# Substitutions in a minibinder directed at HisH

HisH is the glutamine-hydrolysing subunit of bacterial imidazole glycerol phosphate synthase.

Target sequence: MFLLIDYRMGNLRSVAKALEKVGAAVTVRDTPPGSLDGVDAVVLPGVGHFAAAMHNLRAAGWVDFLAAARARDVPYLGLCLGLQVLYAGSDEAPGVAGLGVLPGHVAKFPADMRAGGRKLAVPHMGWNSVSHDGRDPLWAGRASGSYFYFVHSYYAPVGPETIGTCAYGLPFTAALRAPGLVACQFHPEKSQAGGLRLLANFVKEVRQ

The site comprised target strand residues M125, G126, W127, Y147 and Y149, the loop from R118 to P123, and further loop residues R142, Y168 and Q192. The starting design was a 65-residue minibinder that met this surface with two helices.

Starting sequence: LTEREELKEEYEAIRKDFREMLAEKKKMREEAKNDGDKKRFEYLDNLIAQIKDNIKLMNRKLAKF

All structures and effects on binding described here were computed by prediction, and none was measured in the laboratory.

Each mutant was made from, and compared with, the best design so far, termed the baseline. All substitutions were in the binder.

## A49P

A49P, in helix 2, was predicted to improve binding greatly and entered the baseline. Proline packed against target R118, as alanine had, while binder N46 gained a contact with target K119. Proline restricts the backbone and often bends helices, so it may have adjusted the fit against the target loop, although the contacts alone did not explain so large a gain.

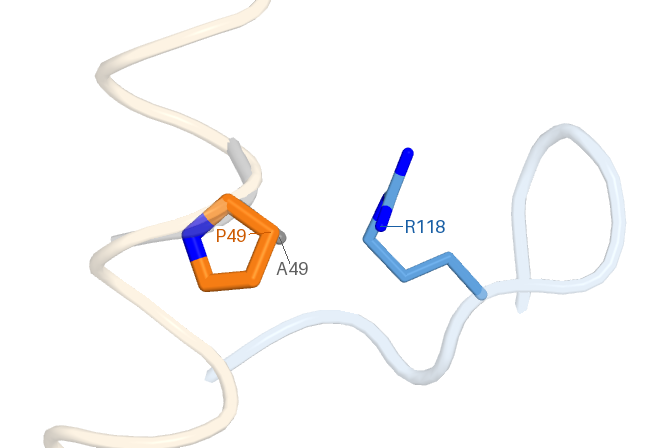
A49P beside target R118, with the old side chain in gray, the new one in orange and target residues in blue. Throughout, dashed lines are the polar contacts of just the one model drawn; the text follows the consensus of the predictions, so the two can differ.

## M21Q

The helix 1 mutant M21Q ranked lower than the baseline. Methionine had rested against target M125 and G126, whereas glutamine only grazed target Y149. A polar amide was probably a poor replacement for a thioether on this patch.

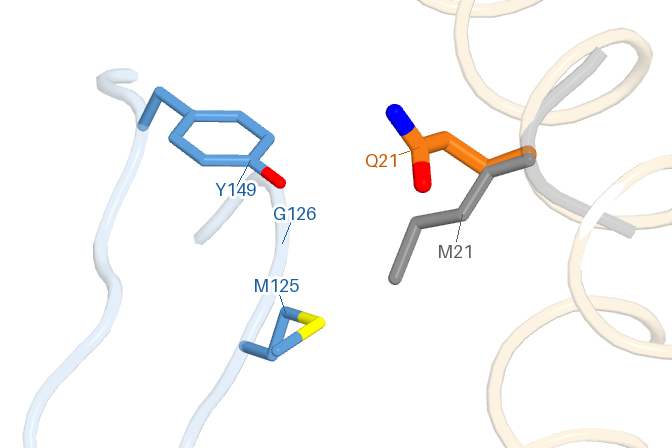
M21Q with target M125, G126 and Y149.

## M21L

Predicted affinity was also lower with M21L. Leucine made only marginal contact with target G126 and Y149, and binder Y11 lost its packing against target Y147. Since both replacements fell short, hydrophobicity alone seemed insufficient, and methionine's combination of reach and nonpolar character may have mattered.

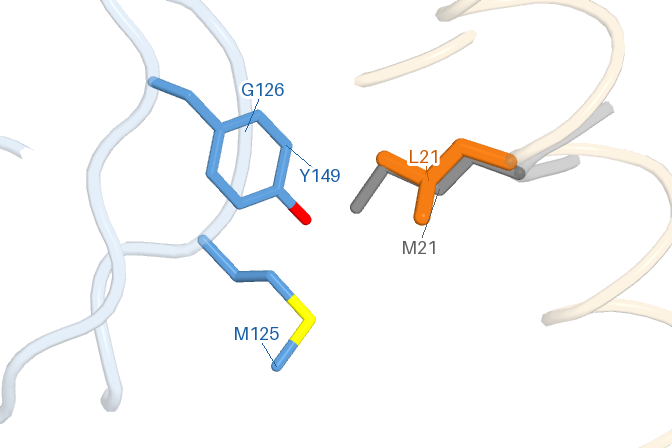
M21L with target M125, G126 and Y149.

## D17M

D17M, in helix 1, was predicted to impair binding. Aspartate had formed hydrogen bonds with target W127 and Q192. Methionine preserved the packing against W127 but neither bond, and the contact between binder Y11 and target Y147 disappeared. Added nonpolar surface apparently could not replace the polar interactions.

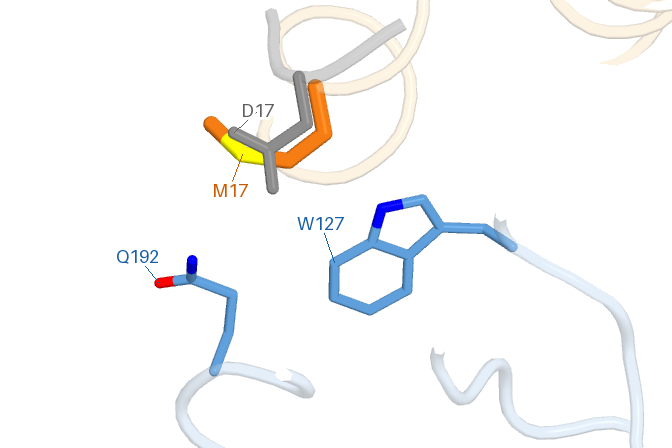
D17M with target W127 and Q192.

## M58F

The helix 2 mutant M58F ranked far higher and became the baseline, retaining A49P. Both side chains packed against target Y147, but a rigid aromatic ring plausibly matched the tyrosine better than a flexible chain. Binder Y11 lost its contact with Y147 here too, suggesting that this contact was dispensable.

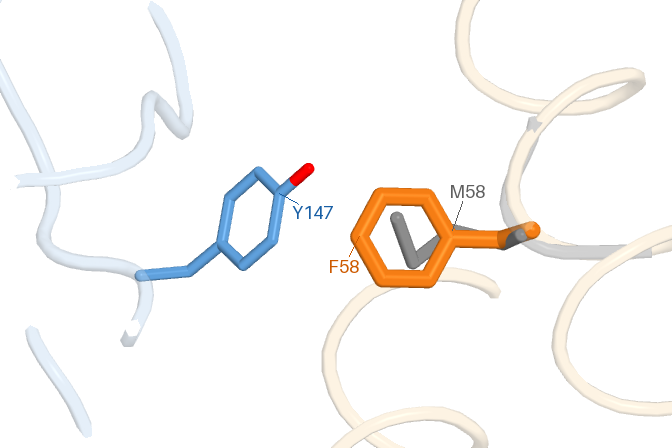
M58F with target Y147.

## L47M

L47M, in helix 2, was predicted to be strongly deleterious. Leucine lay against target A121 in the baseline, while methionine contacted target M125 instead. Binder Y43 lost its hydrogen bond to the target P123 backbone, and binder N46 its contact with A121. Leucine may therefore have helped seat its neighbours along the loop.

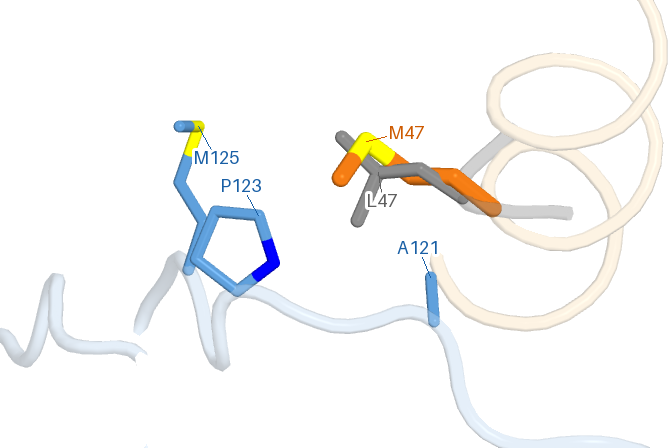
L47M with target A121, P123 and M125.

## L47W

With L47W, predicted affinity was again far lower. The mutant could not be placed reliably on the target, so its contacts were unknown. The indole may have been too bulky for the space leucine occupied beside target A121.

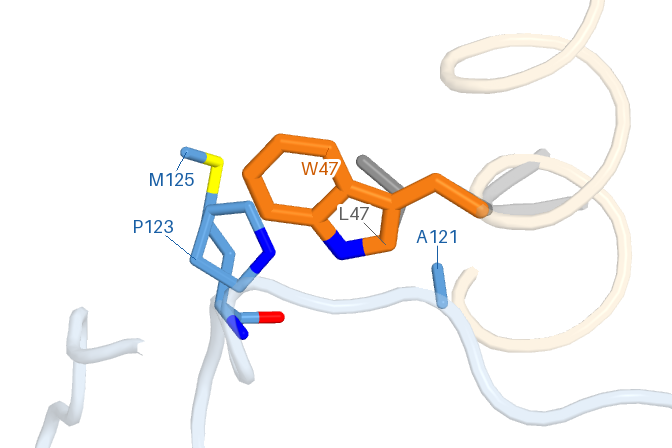
L47W laid onto the baseline pose, with target A121, P123 and M125.

## I14T

The helix 1 mutant I14T was predicted to bind much worse. Isoleucine had bridged target W127 and Y147, but no dependable binding arrangement emerged for threonine. A smaller, more polar residue would presumably cover these rings poorly.

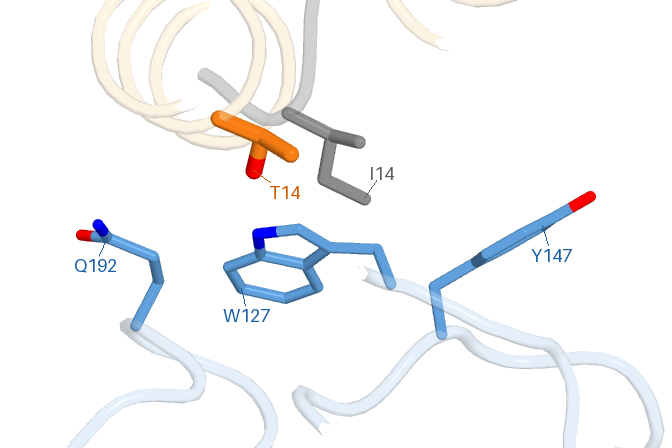
I14T with target W127, Y147 and Q192.

## L57F

L57F, in helix 2, ranked lower. Leucine and phenylalanine alike only brushed target Y147, while binder K61 lost its packing against that residue. The larger ring added no substantial contact and may have disturbed its neighbours.

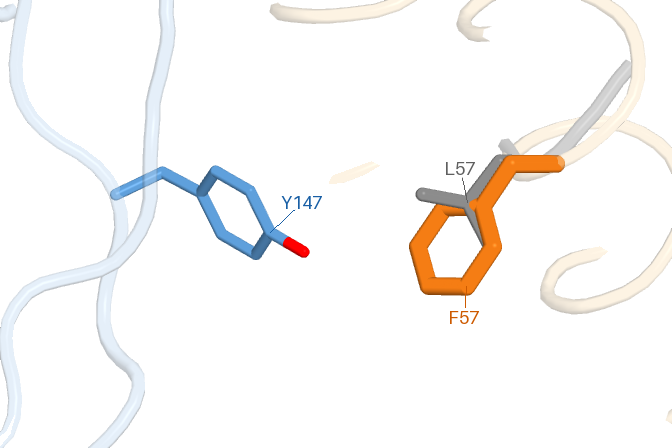
L57F with target Y147.

## I14V

I14V was predicted to impair binding severely. Valine kept the contact with target W127 but no longer reached target Y147. Because it is nonpolar and branched like isoleucine, yet one carbon smaller, the result suggested that spanning both rings mattered.

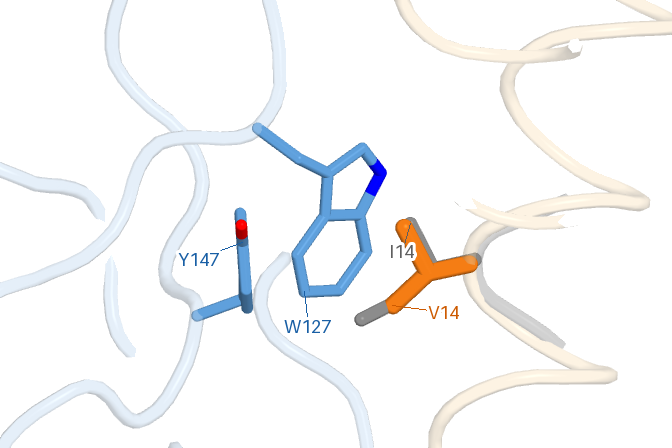
I14V with target W127 and Y147.

## F58K

Predicted affinity was far lower for F58K. Lysine still packed against target Y147 and even formed a hydrogen bond with it, although binder K61 lost its contact there. The new bond apparently did not compensate for removing the aromatic surface.

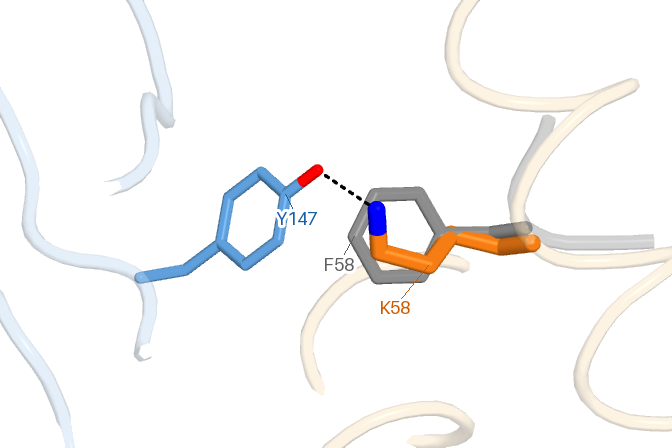
F58K with target Y147.

## I14M

The I14M mutant ranked far below the baseline. Methionine contacted both target W127 and Y147, as isoleucine had, but binder D17 ceased to pack against W127. Reaching both rings was thus insufficient. Together, the substitutions at position 14 suggested a need for both the size and the branched shape of isoleucine.

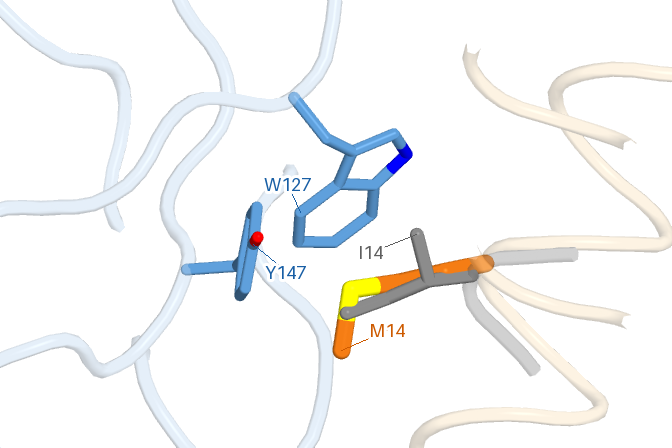
I14M with target W127 and Y147.

## F58L

F58L was predicted to be highly deleterious. Leucine made no persistent contact with target Y147 or any other target residue, and binder D17 lost its hydrogen bond to target W127. Phenylalanine had now outranked methionine, lysine and leucine, consistent with a preference for an aromatic partner for Y147.

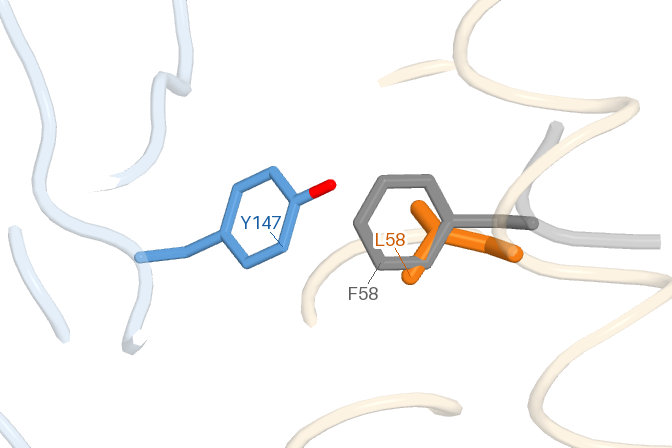
F58L with target Y147.

## Y43R

The helix 2 mutant Y43R was predicted to bind far worse. Tyrosine had lain along target A121, V122 and P123 and hydrogen-bonded to the P123 backbone. Arginine held no stable contact, and binder N46 lost its packing against A121. This nonpolar stretch probably suited a ring better than a flexible, charged chain.

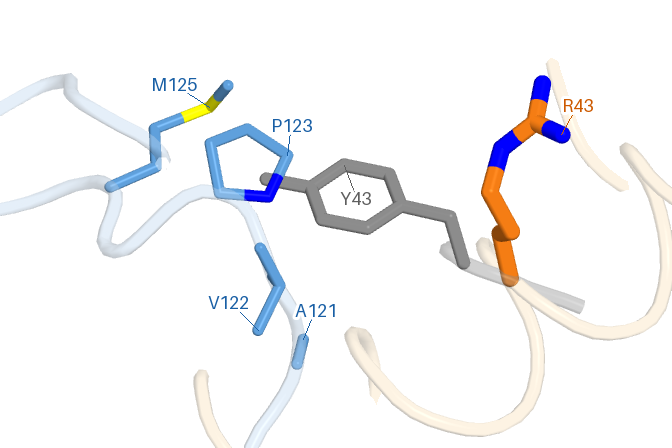
Y43R with target A121, V122, P123 and M125.

## D53E

D53E, in helix 2, was predicted to be neutral and was not carried forward. Aspartate had formed a salt bridge with target R118, whereas glutamate found no lasting partner. The bridge seemed to contribute little, as is common for ion pairs exposed to water.

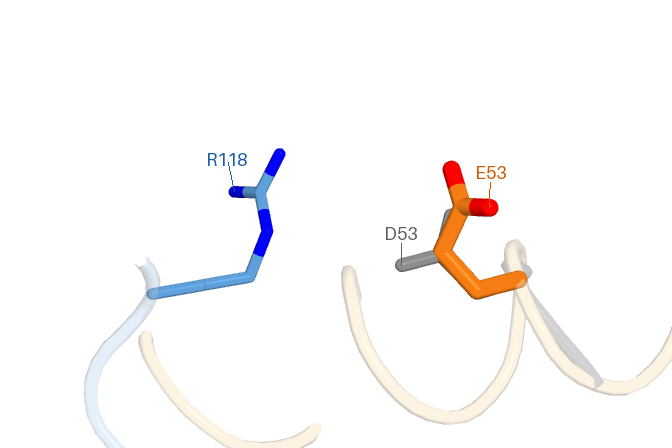
D53E with target R118.

## Q50H

Q50H, also in helix 2, lowered predicted affinity. Glutamine had hydrogen-bonded to target Y168 and the target A121 backbone. Histidine kept the packing against target L120 and added contact with R118, but exchanged those bonds for one to the target K119 backbone. The glutamine amide probably fitted the local polar groups better.

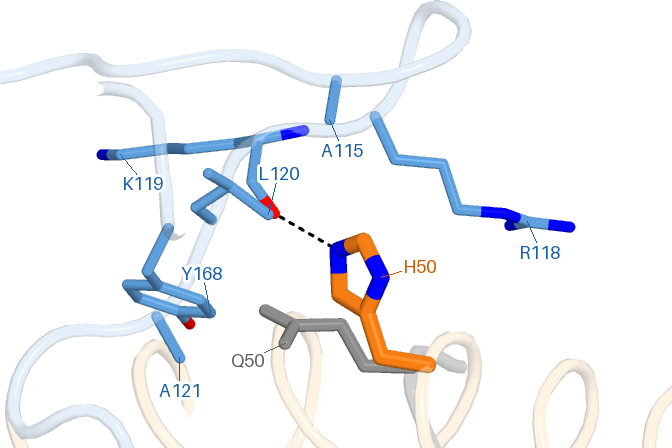
Q50H with target R118, K119, L120, A121 and Y168.

## F18Y

F18Y, in helix 1, was predicted to be beneficial and was retained. Tyrosine preserved the packing against target W127, extended it to G126 and formed a hydrogen bond with the W127 backbone. Binder L47 also gained contact with target M125. The hydroxyl appeared to satisfy a backbone group on the strand without sacrificing aromatic contact.

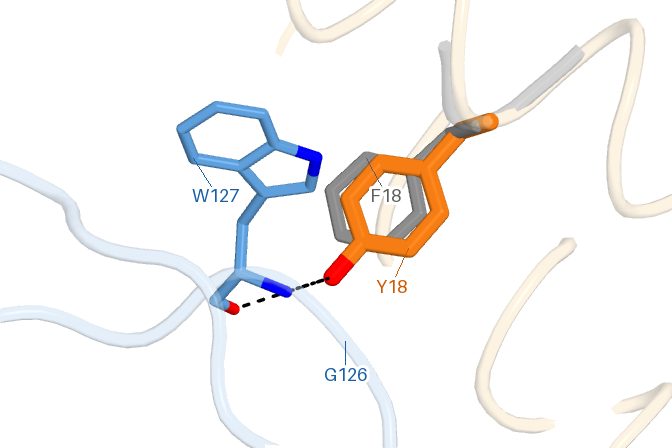
F18Y with target G126 and W127.

## A49P/M58F/F18Y

The best design overall carried A49P/M58F/F18Y. It ranked far higher than the starting design, and its interface was predicted with confidence.

Final sequence: LTEREELKEEYEAIRKDYREMLAEKKKMREEAKNDGDKKRFEYLDNLIPQIKDNIKLFNRKLAKF

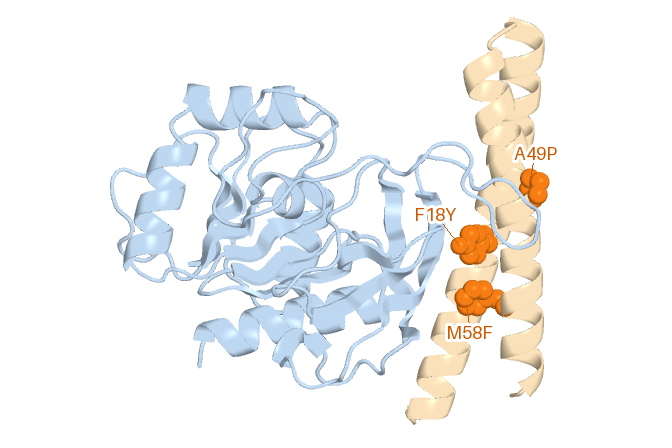
The final complex, with the target in pale blue, the binder in pale orange and the A49P/M58F/F18Y side chains as orange spheres.

On the target strands, the predictions favored close complementarity to W127 and Y147. This meant isoleucine at binder position 14 to span both rings, phenylalanine at 58 against Y147, and aspartate at 17 and tyrosine at 18 to hydrogen-bond with W127. Methionine was preferred at 21, where it finally lay against target Y149.

Along the target loop, they favored tyrosine at binder position 43, leucine at 47, proline at 49 and glutamine at 50, combining nonpolar packing with hydrogen bonds to the target backbone. Binder E10, E42 and D53 paired with target R142, K119 and R118, respectively, although only D53 was varied and its bridge appeared dispensable.

The predictions disfavored polar or charged replacements at 14, 21, 43 and 58, loss of the existing hydrogen bonds at 17 and 50, and bulky rings at 47 and 57. Even conservative nonpolar exchanges at 14, 21 and 47 ranked lower, suggesting that this surface required particular side-chain shapes as well as hydrophobicity.